Q: The target is an archaeal lipoate--protein ligase, or possibly one domain of it: MTGNARLKVPGGKMIEAEVELEGKLIRYVRITGDFYFHPEEELEELEETLKGAPIHALYELVEKFLKEKKVTLVGIDAKDIVKVILNAAGQRD

The starting minibinder has 86 residues: SEEELFEEFKKSVKSGLELLEEIEKKDVSPEIRKNVKKRIKIAKELIKLDKEEADELADKMMENPGEHPGVLYNLLPKYWWKRRRQ

Predicted starting complex, target first:
């Protein structure tokens, strides 16, 4: 039901995700880590944007969000966010 | 254990502080520089907390979101979340 994964980015920082799916759709996602994400409130908005999104569209949605909100991201990049969410979605409790 | 969660929290704050100090050395926009200086100050305060103080702060942060340190790096909500699972 709920999956969890963490990813240590080589040369970077740690990112962790907790994901719940309903079919192929993201019901819930939570993203944490010791990376820099500015503005910091936009991380919560990203989590909200991903609710109801098909898991196969993650990369496009994350990239678009980061560009539109002009997020400054240091220590990880968009592909790390997508990878950890996909890994979490593949984990079973 | 709660002790392991607290130690993990402290390590995460220290790791985040290292990154903030690296960013501060770079040629960044005035907005980013102001934000980084603010976050460095907060991170240094979080490092000084003992477990009891960290637990109390985590409870306050979850009750009253806003300018609380817990919004920084989303670390304090993680500590609170994992602590409740134990």
């Amino acid at each position: 039901m709920t999956g969890n994964a963490r990813l240590k980015v080589p040369g970077g920082k740690m990112i962790e995700a907790e994901v719940e799916l309903e079919g192929k759709l993201i019901r819930y996602v939570r993203i944490t880590g010791d990376f820099y994400f500015h503005p910091e409130e936009e991380l919560e908005e990203l989590e909200e944007t991903l609710k109801g999104a098909p898991i196969h569209a993650l990369y496009e949605l994350v990239e678009k969000f980061l560009k539109e909100k002009k997020v400054t991201l240091v220590g990880i990049d968009a592909k790390d966010i997508v990878k950890v969410i996909l890994n979490a979605a593949g984990q079973r409790d | 254990s709660e002790e392991e969660l607290f130690e993990e929290f402290k390590k995460s704050v220290k790791s985040g502080l290292e990154l903030l100090e690296e960013i501060e050395k770079k040629d960044v926009s005035p907005e980013i520089r102001k934000n980084v200086k603010k976050r460095i100050k907060i991170a240094k305060e979080l490092i000084k907390l003992d477990k009891e103080e960290a637990d109390e702060l985590a409870d306050k942060m979850m009750e009253n979101p806003g300018e609380h340190p817990g919004v920084l790096y989303n670390l304090l909500p993680k500590y609170w979340w994992k602590r409740r699972r134990q």

Where do they meet?

A: Binder helices 1, 2 and 4 cover a site centred on target residues Thr32 to His38, with nonpolar side chains gathered around target Tyr36. Target glutamates flank it: Glu16 and Glu18 on a strand, and Glu40, Glu44 and Glu47 in a helical stretch. Every structure and effect here is predicted, and none comes from measurement.

Q: What happens in the first round, with R39W and L75V?

A: The pair is predicted to weaken binding severely, leaving no reliable pose. In helix 2, Arg39 pairs with target Glu40, while Leu75 in helix 4 rests on target Gly33. Tryptophan may be too bulky, or valine too short.

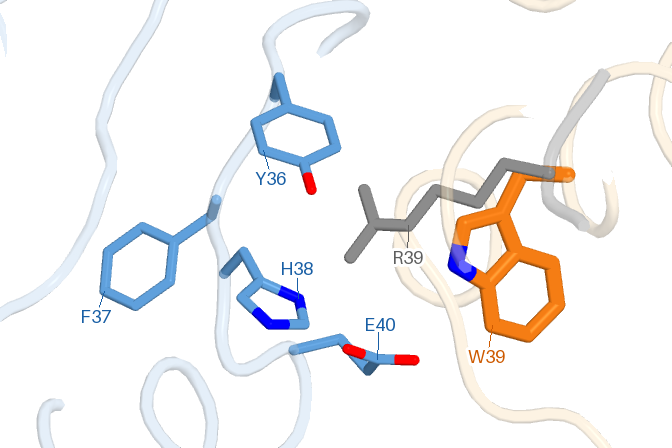
R39W is shown with target Tyr36, His38 and Glu40 (old side chain gray, new orange, target blue). Only one of the repeated predictions is pictured each time, with dashes for its possible hydrogen bonds; the text goes by what most predictions agree on, which may be fewer bonds.

Q: And S12L, P69R and N74R?

A: Together they are predicted to boost binding, giving the new parent sequence. Leu12 in helix 1 gains nonpolar contact with target Met14. The loop's Arg69 forms a salt bridge to target Glu44, and Arg74 adds one to target Glu47 while keeping asparagine's hydrogen bond to the target Ile31 backbone. Any of these could contribute.

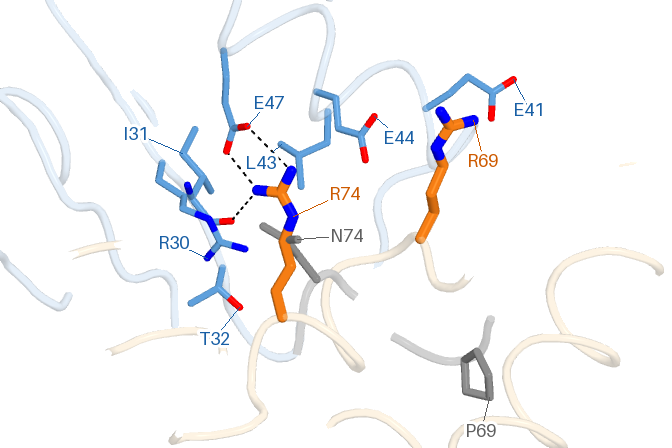
N74R and P69R appear with target Ile31, Glu44 and Glu47.

Q: What about F9L, E22K and W81R?

A: This variant underperforms in silico. None of these positions holds a steady target contact before or after, so the interface offers no clear explanation.

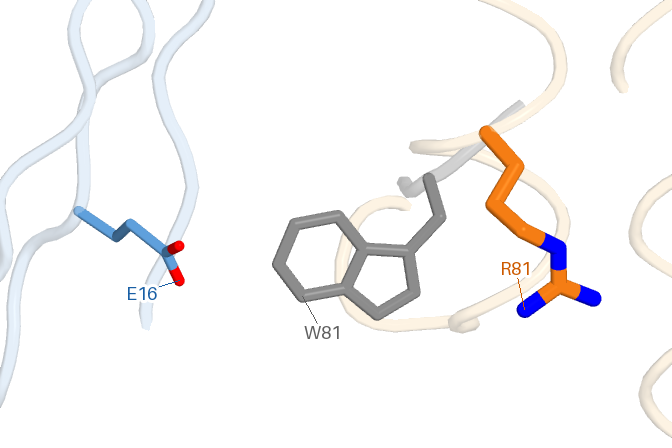
W81R is drawn with target Glu16.

Q: How do I32L and R39L fare?

A: They are predicted to diminish binding sharply, and the binder cannot be placed confidently. Ile32 in helix 2 fits against target Tyr36, His38 and Thr72, where leucine's different branching may fit poorly. Leu39 also lacks the charge to pair with target Glu40.

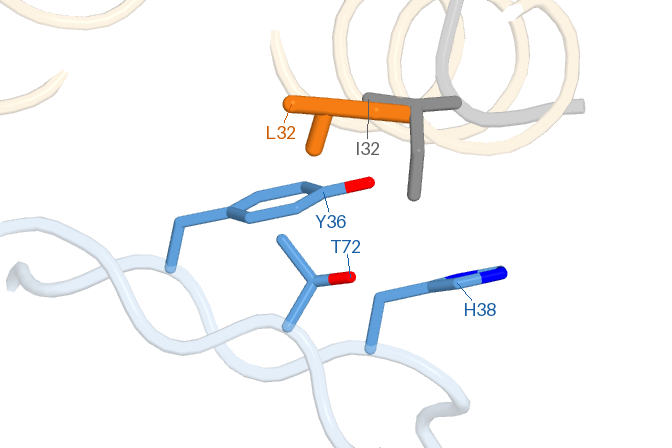
I32L is overlaid on the parent pose beside target Tyr36, His38 and Thr72.

Q: What do G16E, V71N and W81R do?

A: They are predicted to weaken binding. Replacing tiny Gly16 puts an acid against target Asp34, and Asn71 trades valine's packing on target Gly33 and Phe35 for hydrogen bonds to their backbone. These changes may outweigh Arg81's new salt bridge to target Glu18.

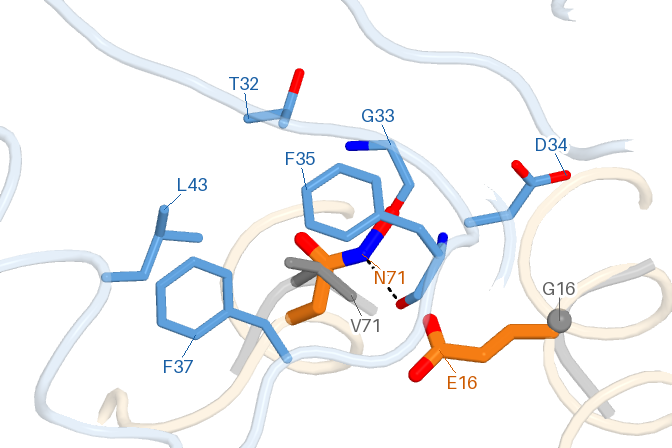
V71N and G16E appear with target Gly33, Asp34 and Phe35.

Q: And S15L, E31L and R39S?

A: The trio underperforms badly in silico, with no dependable pose. It removes the side chains through which Ser15 hydrogen-bonds to target Lys13 and Asp34, Glu31 bonds to target His38, and Arg39 pairs with target Glu40. Their separate costs are unknown.

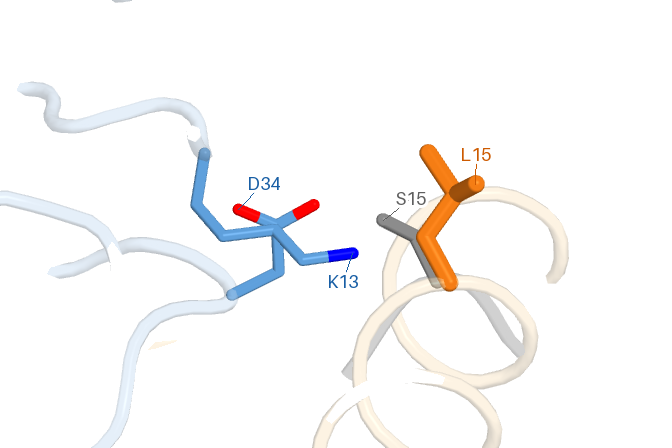
S15L is overlaid on the parent pose near target Lys13 and Asp34.

Q: What follows from N35S and R74N?

A: These mutations are predicted to diminish binding. Ser35 keeps hydrogen bonds to target Tyr36 and His38, but loses asparagine's packing there and its bond to target Glu40. Asn74 sits by target Gly33 and Phe35, giving up the salt bridge to target Glu47.

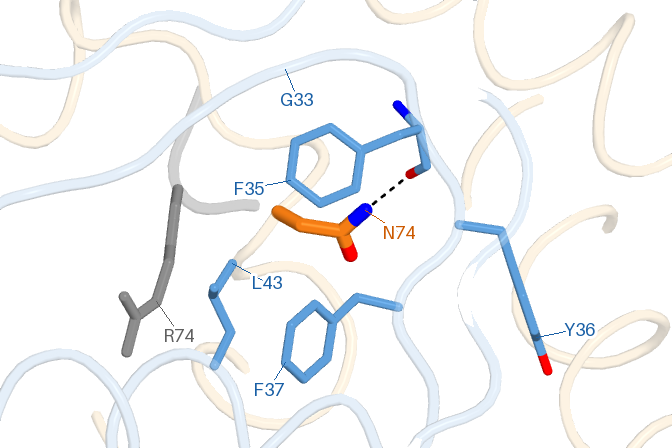
R74N appears near target Gly33 and Phe35, with the old binder superimposed on the new pose.

Q: How about L19Y and Y79E?

A: They are predicted to weaken binding drastically, and no convincing pose emerges. Leu19 nestles among target Lys13, Phe35 and Val74, where tyrosine may not fit. Tyr79 only grazes target Arg30, though an acid there might disturb the binder's own fold.

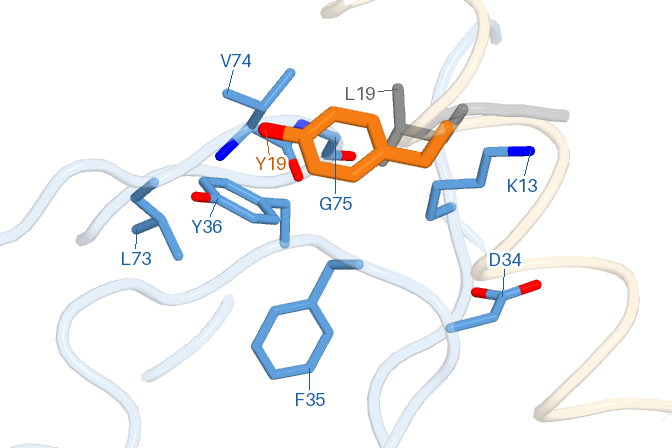
L19Y is overlaid on the parent pose among target Lys13, Phe35 and Val74.

Q: What of L12F, R69M and R84L?

A: In silico, they underperform. Phe12 leaves target Met14 for target Gly33 and Asp34. Replacing Arg69 and Arg84 removes salt bridges to target Glu44 and Glu18, and the nonpolar substitutes find no lasting partners.

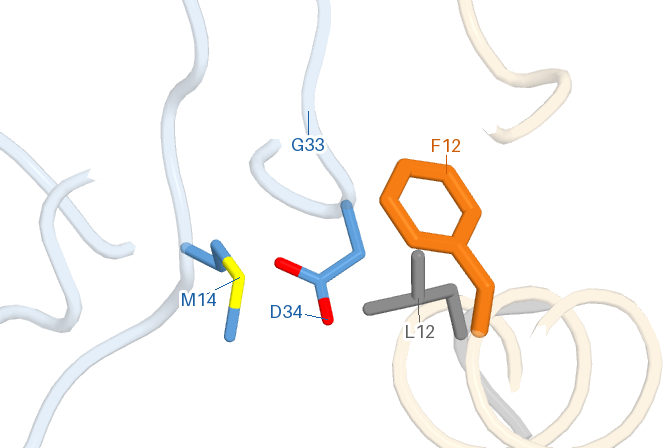
L12F is shown with target Met14, Gly33 and Asp34.

Q: And L20N with R84L?

A: This pair is predicted to diminish binding. Polar Asn20 scarcely reaches target Tyr36, whose ring leucine packs against, and Leu84 loses the salt bridge to target Glu18. The pose also shifts, drawing binder Val71 off target Thr32 and Gly33.

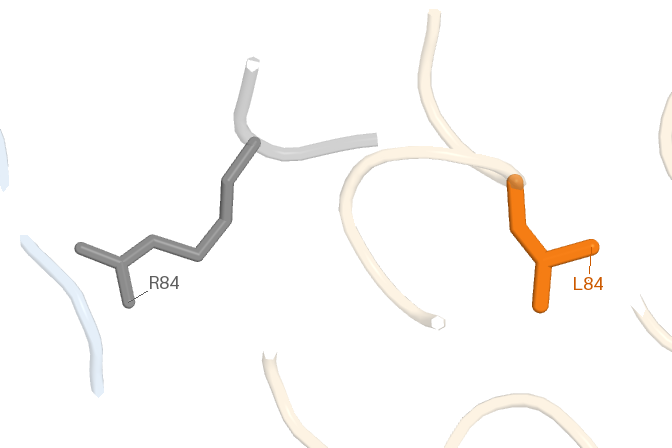
R84L appears with the old binder superimposed on the new pose and no target residue close enough to draw.

Q: What happens with N35V and R74K?

A: They are predicted to weaken binding greatly. Val35 cannot make asparagine's hydrogen bonds to target Tyr36, His38 and Glu40, and neighbouring binder residues Glu31 and Ile32 lose contacts too. Lys74 leaves target Leu43 but still pairs with target Glu47, so the lost polar network seems the likelier cause.

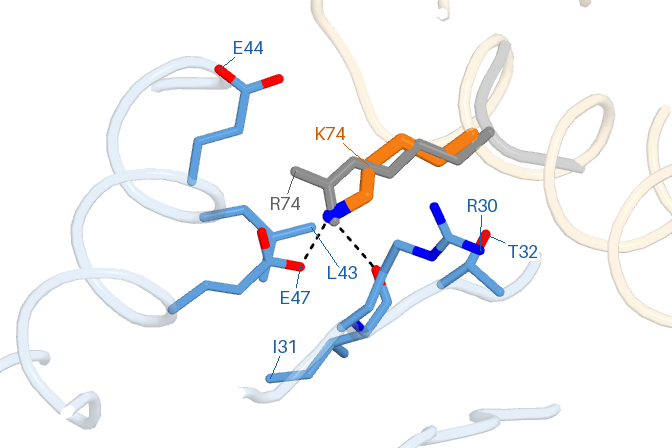
R74K is drawn with target Ile31, Leu43 and Glu47.

Q: How do S15D, I23L and R74N compare?

A: They underperform the parent sequence in silico. In a shifted pose, Asp15 brings negative charge beside target Asp34, where serine offers a hydrogen bond, and Asn74 loses the pairing with target Glu47. Leu23 preserves isoleucine's contacts with target Tyr36 and Val74.

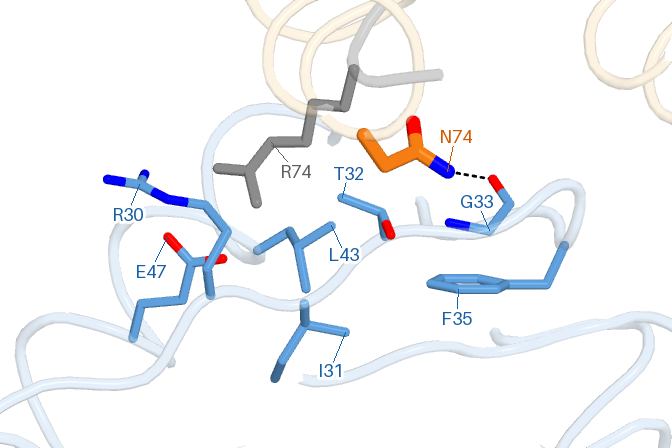
R74N appears with target Gly33, Leu43 and Glu47.

Q: And I47L, R69S and R74N?

A: The combination is predicted to diminish binding. The salt bridges to target Glu44 and Glu47 both vanish, the binder shifts, and its Val71 loses hold of the target loop. Binder position 47 has no steady target contact either way.

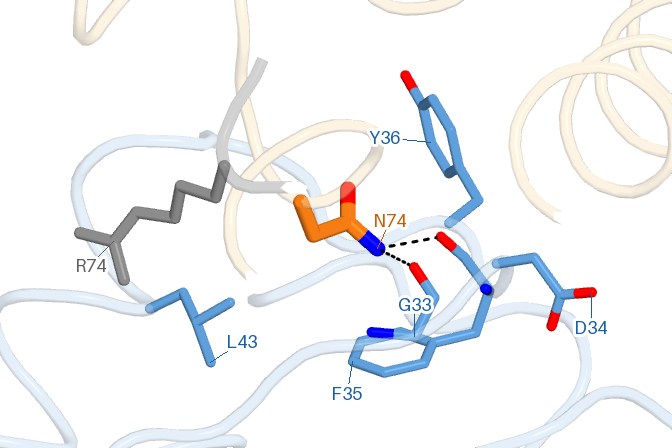
R74N is shown near target Gly33 and Phe35, with the old binder superimposed on the new pose.

Q: What do K78R and W81R do?

A: They are predicted to strengthen binding, and both join the parent sequence. Neither old helix 4 residue engages the target steadily. Arg78 now pairs with target Glu16 and lies against target Thr32, while Arg81 leans on target Arg30. These gains apparently outweigh the nearby positive charges of target Arg6 and Arg30.

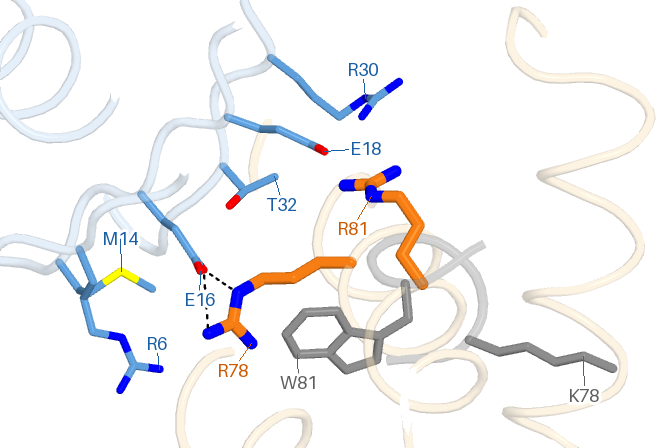
K78R and W81R appear with target Glu16, Arg30 and Thr32, the old binder superimposed on the new pose.

Q: What about L12P and E31H?

A: This round's variant underperforms heavily in silico. Pro12 retains little of leucine's packing on target Met14 and Asp34 and, lacking a backbone NH, probably distorts helix 1. His31 drops glutamate's hydrogen bond to target His38.

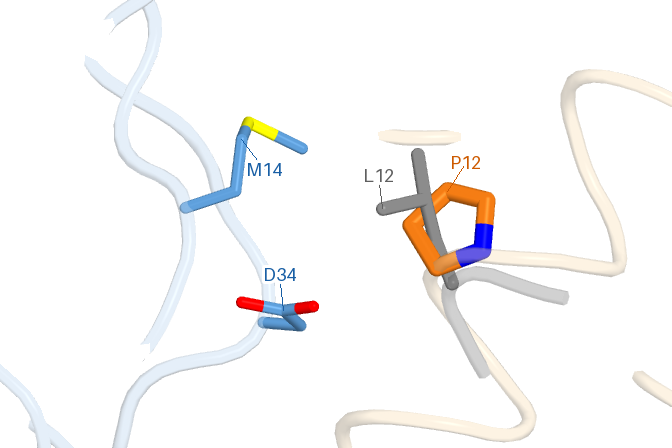
L12P is drawn beside target Met14 and Asp34.

Q: And I32T, R39Q and K82R?

A: Predicted binding is essentially unchanged, so the parent sequence stays. Thr32 only brushes target Tyr36 and Thr72, and binder positions 39, 69 and 82 lose their salt bridges. New contacts from binder His68 to target Glu41 and Glu44 may compensate. Neither Ile32 nor Arg39 therefore looks indispensable.

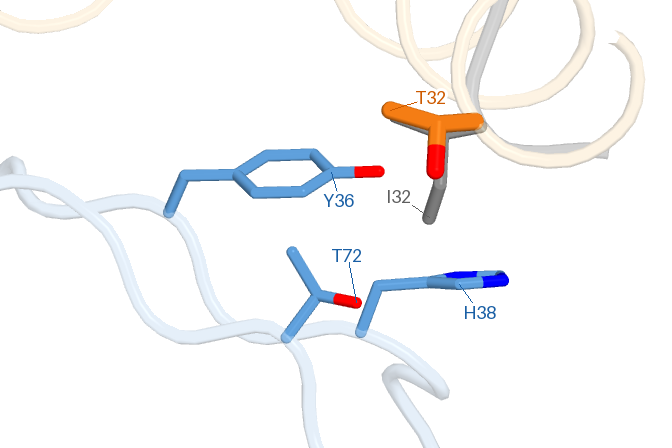
I32T appears with target Tyr36, His38 and Thr72.

Q: How do G16Q, M61K and V71N fare?

A: They are predicted to diminish binding steeply. Gln16 and Asn71 both hydrogen-bond to the target Phe35 backbone, while binder Asn35 loses its bond to target Glu40. Larger polar groups may suit this loop less than glycine and valine do. Lys61 in helix 3 makes no steady target contact but could affect folding.

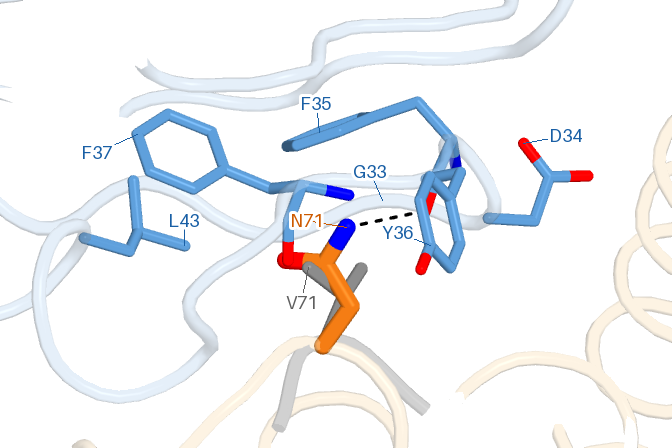
V71N is shown with target Gly33, Asp34 and Phe35.

Q: What comes of S15F and R78H?

A: The pair is predicted to weaken binding by a wide margin. Phe15 keeps a backbone hydrogen bond to target Lys13 but lacks serine's hydroxyl for bonding to target Lys13 and Asp34. His78 reduces the salt bridge with target Glu16 to a hydrogen bond.

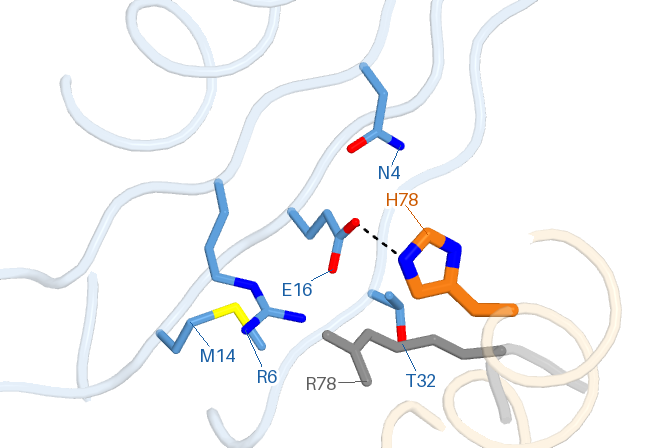
R78H is drawn with target Arg6, Glu16 and Thr32.

Q: And E8D, R69K and R74N?

A: They underperform in silico. Asp8 and Lys69 preserve salt bridges to target Arg6 and Glu44, respectively. Asn74 loses target Glu47 and hardly reaches target Ile31 or Leu43, making it the likeliest cause.

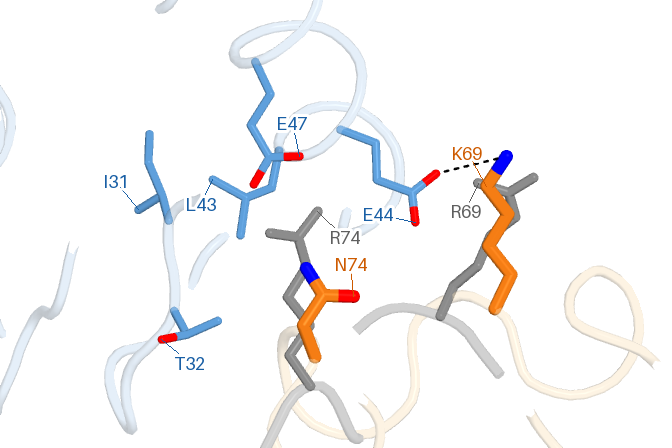
R74N and R69K appear with target Leu43, Glu44 and Glu47.

Q: Which design is best overall?

A: The one carrying S12L, P69R, N74R, K78R and W81R, which far outperforms the start in silico: SEEELFEEFKKLVKSGLELLEEIEKKDVSPEIRKNVKKRIKIAKELIKLDKEEADELADKMMENPGEHRGVLYRLLPRYWRKRRRQ

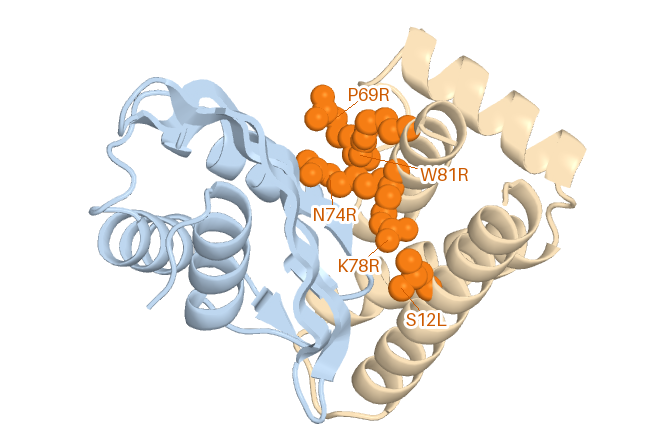
The final complex shows the target in pale blue, the binder in pale orange and the mutated side chains as orange spheres.

Q: What does this target want from a binder?

A: The predictions favor a nonpolar centre with hydrogen bonds and salt bridges around it, though grouped mutations leave each position's share uncertain. Binder Leu19, Leu20, Ile23, Ile32 and Val36 surround target Tyr36, Leu12 covers target Met14, and Val71 and Leu75 lie over target Gly33. Compact polar Ser15 and Asn35 supply hydrogen bonds around target Asp34 and His38.

Toward the target's glutamates, the predictions favor long, positive side chains: Arg74 for target Glu47, Arg69 for target Glu44, and Arg78 for target Glu16. Every variant returning binder position 74 to asparagine underperforms in silico, whereas positions 32 and 39 show some latitude.

On the binder, they disfavor proline at 12, bulk or negative charge at 15, larger polar residues at 16, 19 and 71, and loss of hydrogen bonding at 35.